Scientist: What surface does this minibinder cover? Its target is a carrier domain-containing protein from the Microgenomates group.

Target sequence: MTKNPHKDVKTQIKKLLSEYLGVEPDDIDEEDSLVADLHMKPTDLTDFVEILDTRGLDISKLELTEIETVGELIEEVGLNDYLD

Starting binder: SPNMPPRELPIFLKIAFLYFLQKVMGIPAEKGQALFKSPEWRKKAAEYLEREYGKDYAEAFLRL

Modelled complex:
């Protein structure tokens, strides 16, 4: 871990997702299905991806049709280099 | 046309198809990927999409 713990993609995604869903970050398991377990509608999924993009995360490799779980979402998201 | 940017629409429609299978038809996502090309399931999904999002979305889905 570097000196920027709040830029840890995993921690940041879990925080943003918990805020979106109205739960605590510890209530989200990486094995949770976005649709089946967290009950995210298609509009929730596209809205959340837009939130990630707005917060400076790199969503260019994220394929919503190919991911099912929170852990898979975290694996596909990175940091945008042009945002300091 | 649907009220959505053209690049985002195909992704949204595929997500909505998988959602329809899981939440409406009770079919797990892993099986749903294989059903995307099934004419029978595409017709059922288009009817769902028309009711949920409107005719423009259903027509766009059928062109995928």
């Amino acid at each position: 871990m570097t000196k920027n713990p709040h830029k840890d993609v995993k921690t940041q995604i879990k925080k943003l997702l918990s805020e979106y869903l109205g739960v605590e970050p510890d209530d989200i398991d990486e094995e949770d299905s976005l649709v089946a377990d967290l009950h995210m509608k298609p509009t929730d999924l596209t809205d959340f991806v837009e939130i990630l993009d707005t917060r400076g995360l790199d969503i260019s490799k994220l394929e919503l049709t190919e991911i099912e779980t929170v852990g898979e979402l975290i694996e596909e998201v990175g940091l945008n280099d042009y945002l300091d | 046309s649907p009220n959505m940017p053209p690049r985002e629409l195909p992704i949204f429609l595929k997500i909505a198809f998988l959602y329809f299978l899981q939440k409406v038809m009770g079919i797990p996502a892993e099986k749903g990927q294989a059903l995307f090309k099934s004419p029978e399931w595409r017709k059922k999904a288009a009817e769902y999409l028309e009711r949920e999002y409107g005719k423009d979305y259903a027509e766009a889905f059928l062109r995928l």

Colleague: The binder's first helix lies across P42, T43 and T46 on a target helix, and over target loop residues including V35, L64 and T65. All structures and effects on binding here are computed, not measured, and may be mistaken.

Scientist: Binder F12 rests on target P42, T43 and T46, and binder I15 on P42 and L64. What do F12M and I15H do together?

Colleague: Predicted affinity falls. The mutant has no reliable placement, so I can only infer that this patch prefers the original nonpolar pair.

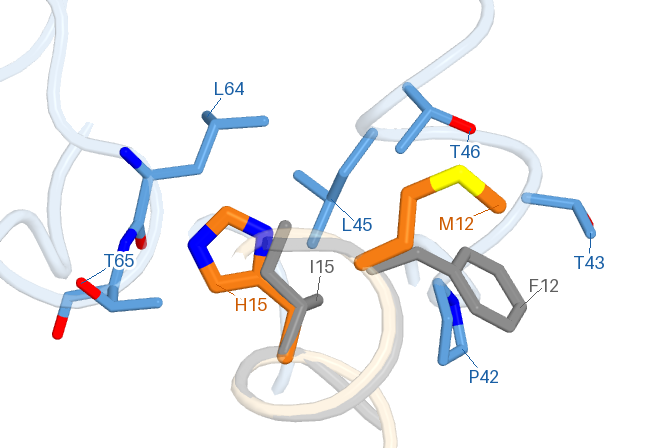
F12M and I15H are overlaid on the earlier pose near target P42, T46 and L64, with old side chains gray, new ones orange and target residues blue. Each close-up shows one of several predicted models, with close polar atoms joined by dashes; the text follows the consensus of the predictions, so the two can differ.

Scientist: How about K14R with Q22S? The lysine touches target T65, and the glutamine target V35.

Colleague: That mutant is predicted to bind more weakly, and its position is uncertain. Serine may be too short to reach V35, though arginine could also be responsible.

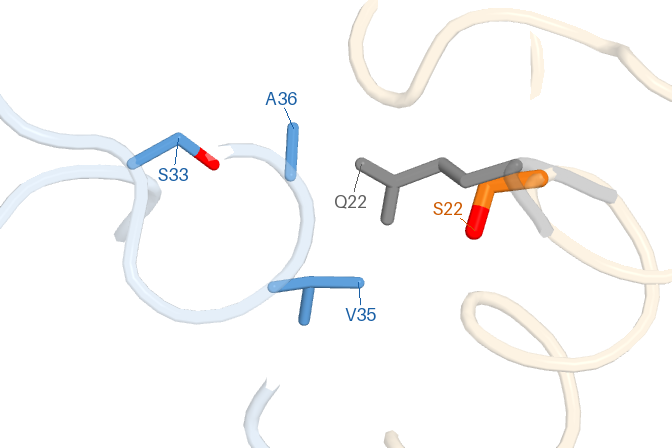
Q22S is shown beside target S33, V35 and A36.

Scientist: Binder E8, in the first helix, makes no lasting target contact. What happens with E8L?

Colleague: Predicted affinity rises sharply, making this the current lead. Leucine lies against target E50, and binder I11 gains contact with target L64. The change probably replaces repulsion between acids with packing along the carbons of E50.

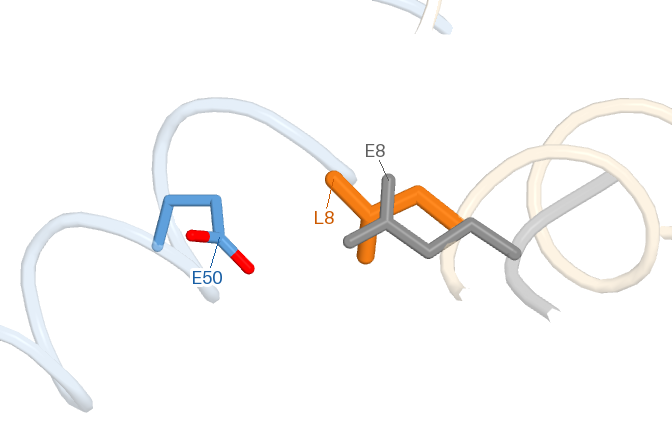
E8L is shown with target E50.

Scientist: From that lead, what about K14T and Y19Q? The lysine meets target T65, while the tyrosine covers target V35, K41 and P42.

Colleague: Predicted binding is greatly reduced, with no dependable arrangement of the complex. Losing the broad aromatic ring is a plausible cause, but the two changes cannot be separated.

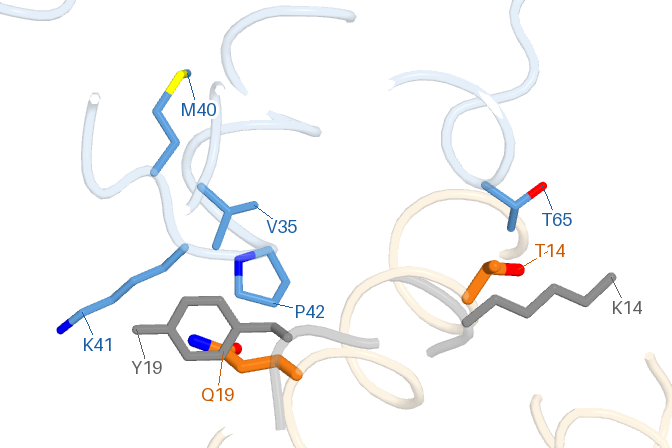
K14T and Y19Q appear with target V35, K41, P42 and T65.

Scientist: And F12T with A16E? Both original residues touch target P42, and the phenylalanine also reaches T43 and T46.

Colleague: The pair is predicted to be very damaging. No trustworthy pose emerges, but shrinking a ring and putting a charge beside proline would likely spoil a nonpolar fit.

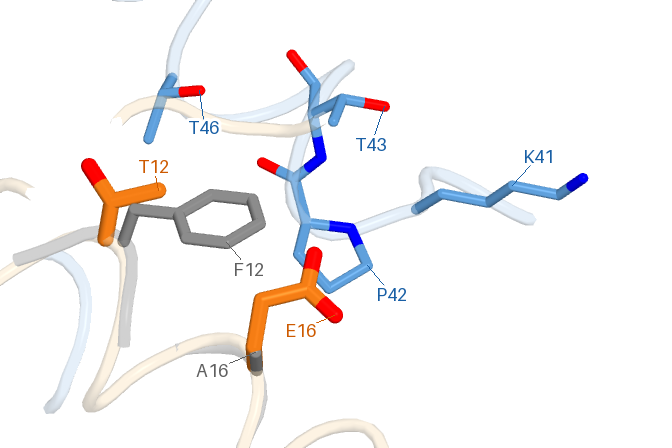
F12T and A16E are overlaid on the earlier pose beside target K41, P42, T43 and T46.

Scientist: What does K14D do alone, replacing the lysine against target T65?

Colleague: It is predicted to bind worse. Aspartate only grazes T65, and binder L8 loses target E50, although binder R7 gains a salt bridge to target D53. Lysine's long carbon chain may supply packing that aspartate cannot.

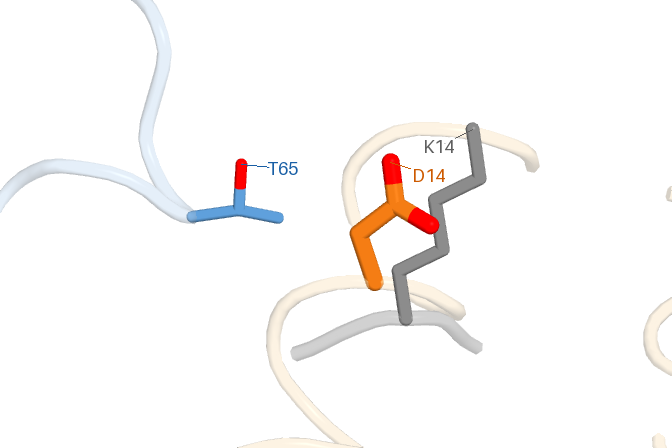
K14D is shown with target T65.

Scientist: Binder L8 sits against target E50, and binder A16 against target P42. What about L8S with A16L?

Colleague: Predicted affinity falls steeply, and the binder cannot be placed with confidence. Serine may give up leucine's packing, or the larger residue at position 16 may crowd P42.

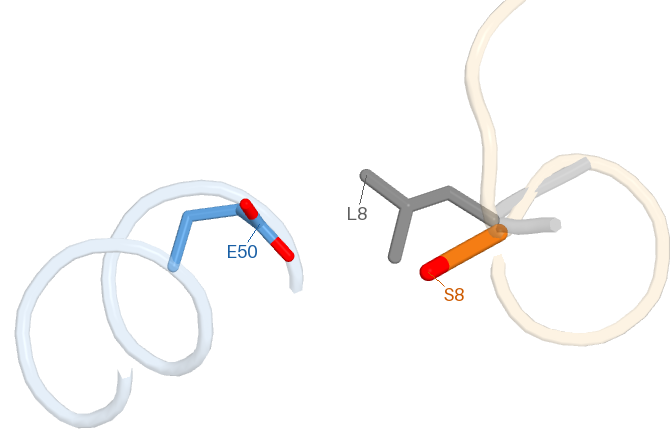
L8S is overlaid on the earlier pose near target E50.

Scientist: Take L8F with E30K. The leucine touches target E50, and the glutamate, in the binder's second helix, lies near the similarly charged target E68.

Colleague: This mutant is predicted to bind much more tightly and becomes the current lead. Phenylalanine spans target V49, E50, D53 and I59, while the lysine brushes target E66. Binder R7 pairs with D53, and binder P2 and K14 gain packing, though binder Q33 loses a hydrogen bond to the backbone of target T65. Wider nonpolar coverage and relief of repulsion could both contribute.

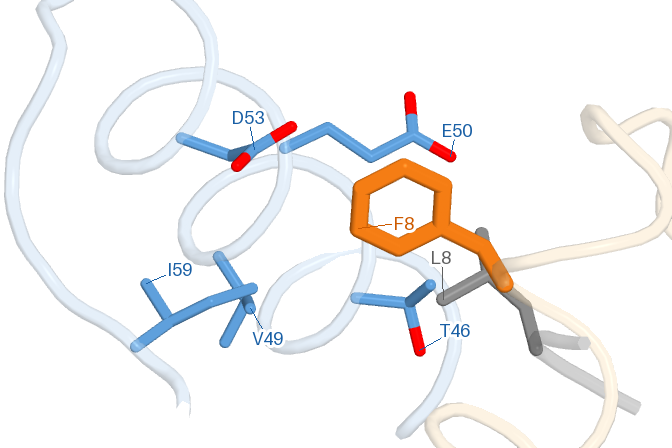
L8F appears among target V49, E50, D53 and I59.

Scientist: Binder I15 now contacts target P42, L45, T46 and L64, and binder L18 contacts target T65, E66 and I67. What follows from I15D with L18S?

Colleague: The mutant is predicted to bind far worse. Aspartate keeps only P42 and L45, and serine hardly reaches the loop. Binder K14 gains a salt bridge to target E63, but that apparently cannot offset lost packing and a charge in nonpolar surroundings.

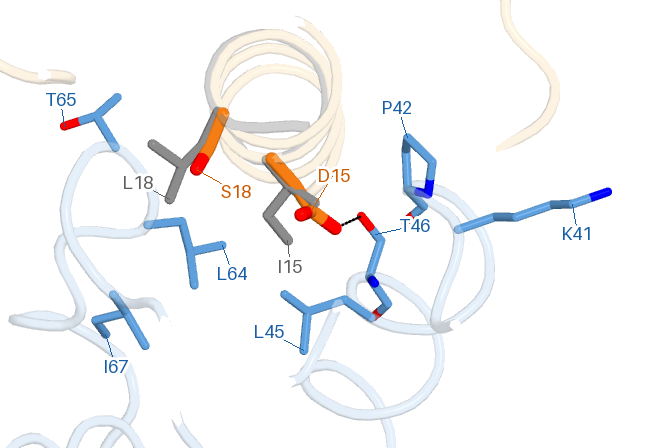
I15D and L18S are shown with target P42, L45, L64, T65 and I67.

Scientist: What about I11L with K30L? The isoleucine leans on target L64, and the lysine just skims target E66.

Colleague: Predicted binding is sharply reduced. Binder L11 touches target V49 and L64, and binder L30 grazes target E68, but binder F8, K14 and I15 each lose a contact. Different branching may unsettle these neighbors, or removing a positive charge near the acidic loop may be costly.

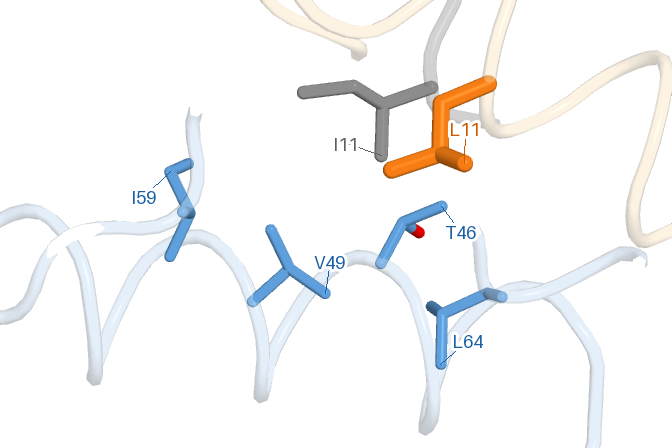
I11L appears with target T46, V49, I59 and L64.

Scientist: And F8D, replacing the ring over target V49, E50, D53 and I59?

Colleague: Predicted affinity falls a long way. Aspartate finds no stable partner and the binder shifts, gaining polar contacts elsewhere but losing the bridge from its R7 to target D53. Like the starting glutamate, it suggests that an acid is poorly suited to this partly nonpolar, partly acidic patch.

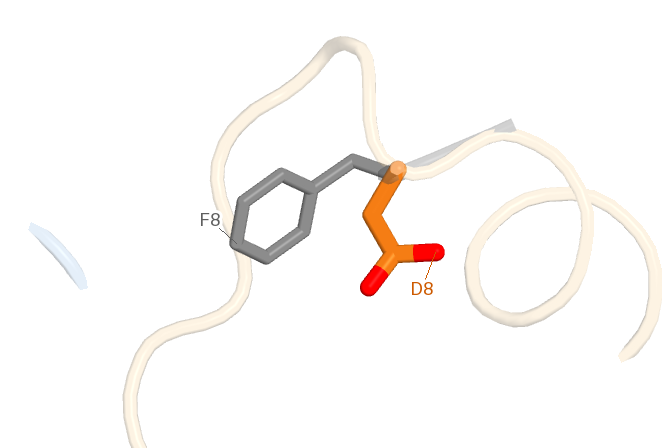
F8D is shown with the old binder overlaid on the new pose and no target residue near enough to draw.

Scientist: Suppose that same ring changes through F8K, while L18H replaces the leucine on target T65, E66 and I67?

Colleague: The combination is predicted to bind much more weakly. The binder sits differently, with lysine bridging to target D29 and D32, and histidine against target L21 and G22. Those contacts presumably fail to replace the original nonpolar packing.

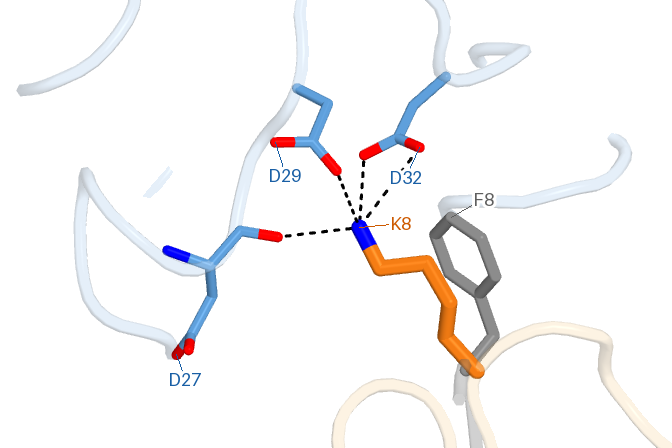
F8K is shown near target D27, D29 and D32, with the old binder overlaid on the new pose.

Scientist: Binder K14 lies along target L64 and T65 in the current lead. How does K14G fare?

Colleague: It is predicted to be highly damaging. Glycine scarcely meets either residue, and binder P2, I15 and L18 lose contacts too. As with aspartate, lost reach is a likely cause, and glycine may also loosen the helix.

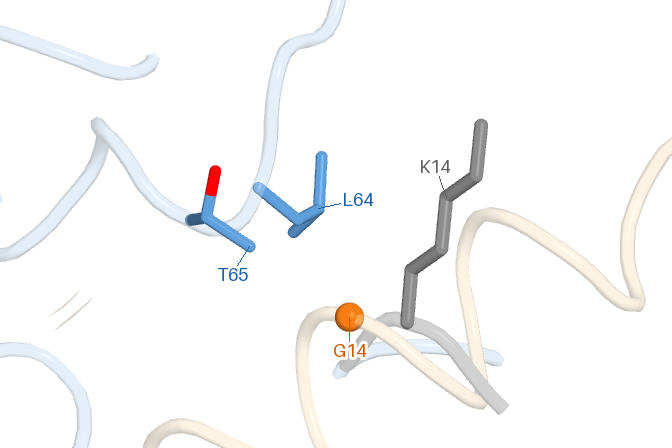
K14G appears beside target L64 and T65.

Scientist: What about L18M with Q33K? The leucine covers target T65 through I67. The glutamine, in the second helix, packs and hydrogen bonds with target E63, and its backbone bonds to that of T65.

Colleague: Predicted binding is improved, and this becomes the current lead. Methionine keeps only T65, while lysine retains the backbone bond, lies against target E66 and forms a salt bridge with it. That charge pairing is a plausible explanation, though neither change is examined alone.

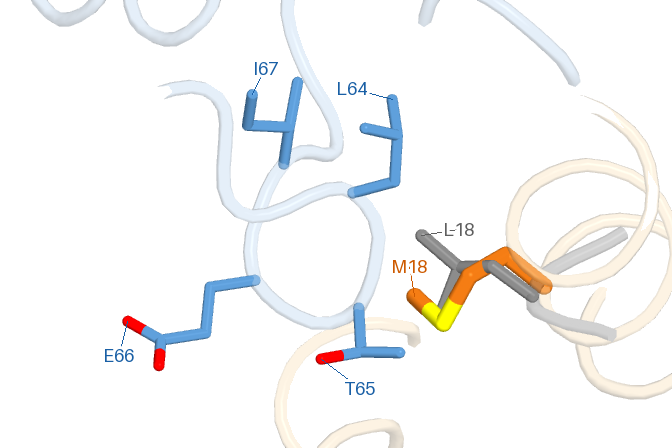
L18M is shown with target L64, T65, E66 and I67.

Scientist: Binder K23 touches target V35. What does K23V do?

Colleague: Predicted binding is essentially unchanged, so the current lead keeps its lysine. Valine makes only glancing contact with V35, suggesting that packing from this position contributes little.

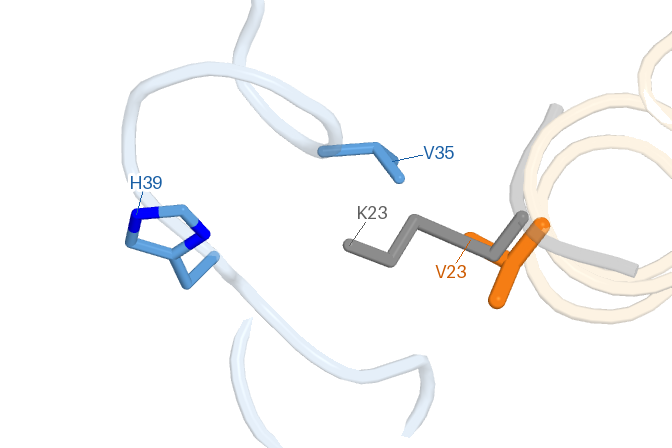
K23V appears with target V35 and H39.

Scientist: And F12L with Y53I? The phenylalanine covers target P42, T43 and T46, while the tyrosine, in the binder's third helix, only brushes P42.

Colleague: Predicted affinity falls. Leucine touches the same residues as the ring, isoleucine has no persistent contact, and other contacts rearrange, with binder K33 losing its backbone bond to target T65. The contacts do not clearly explain which change is responsible.

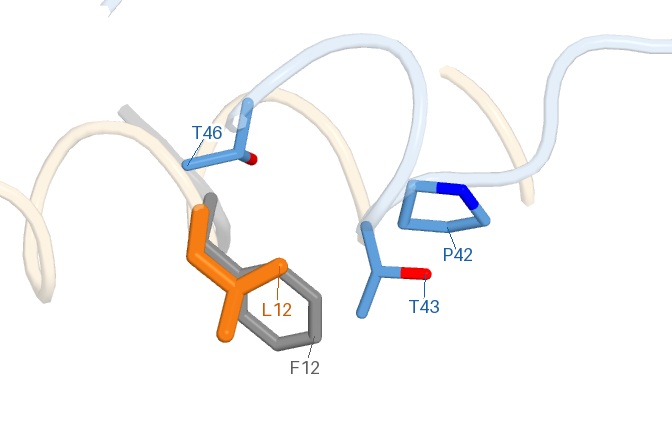
F12L is shown against target P42, T43 and T46.

Scientist: Which design comes out best overall?

Colleague: The one carrying E8F, L18M, E30K and Q33K relative to the start. It is predicted to bind much more tightly than the starting binder, with a confidently modelled interface.

Its sequence: SPNMPPRFLPIFLKIAFMYFLQKVMGIPAKKGKALFKSPEWRKKAAEYLEREYGKDYAEAFLRL

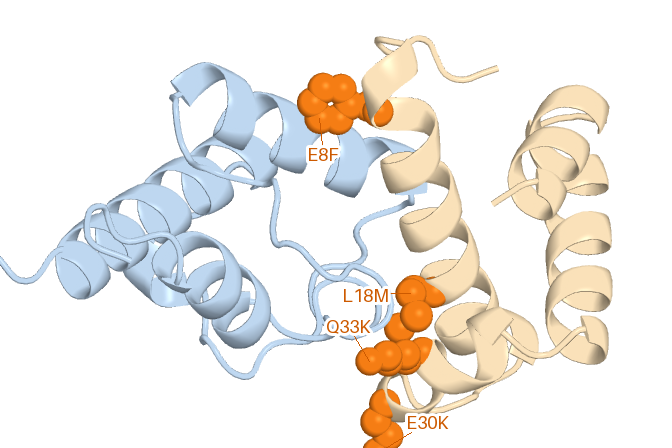
The whole complex shows the target in pale blue and the binder in pale orange, with side chains that differ from the start as orange spheres.

Scientist: So what does this target want from a binder?

Colleague: The predictions favor a largely nonpolar face on the first helix. Binder position 8 suits a large hydrophobic residue, with phenylalanine reaching target V49 and I59. Binder F12, I15, a small A16 and an aromatic Y19 surround target P42, while binder I11 and M18 meet target L64 and T65, although the evidence for these six comes from paired changes. Binder position 14 appears to need a long side chain such as lysine, whereas position 23 tolerates valine.

Around that face, the predictions favor positive charge, with binder R7 at target D53, and binder K30 and K33 near the acidic loop containing target E66. They disfavor acids at binder positions 8 and 14, glycine at 14, and combinations that put small or polar residues in place of the central nonpolar ones.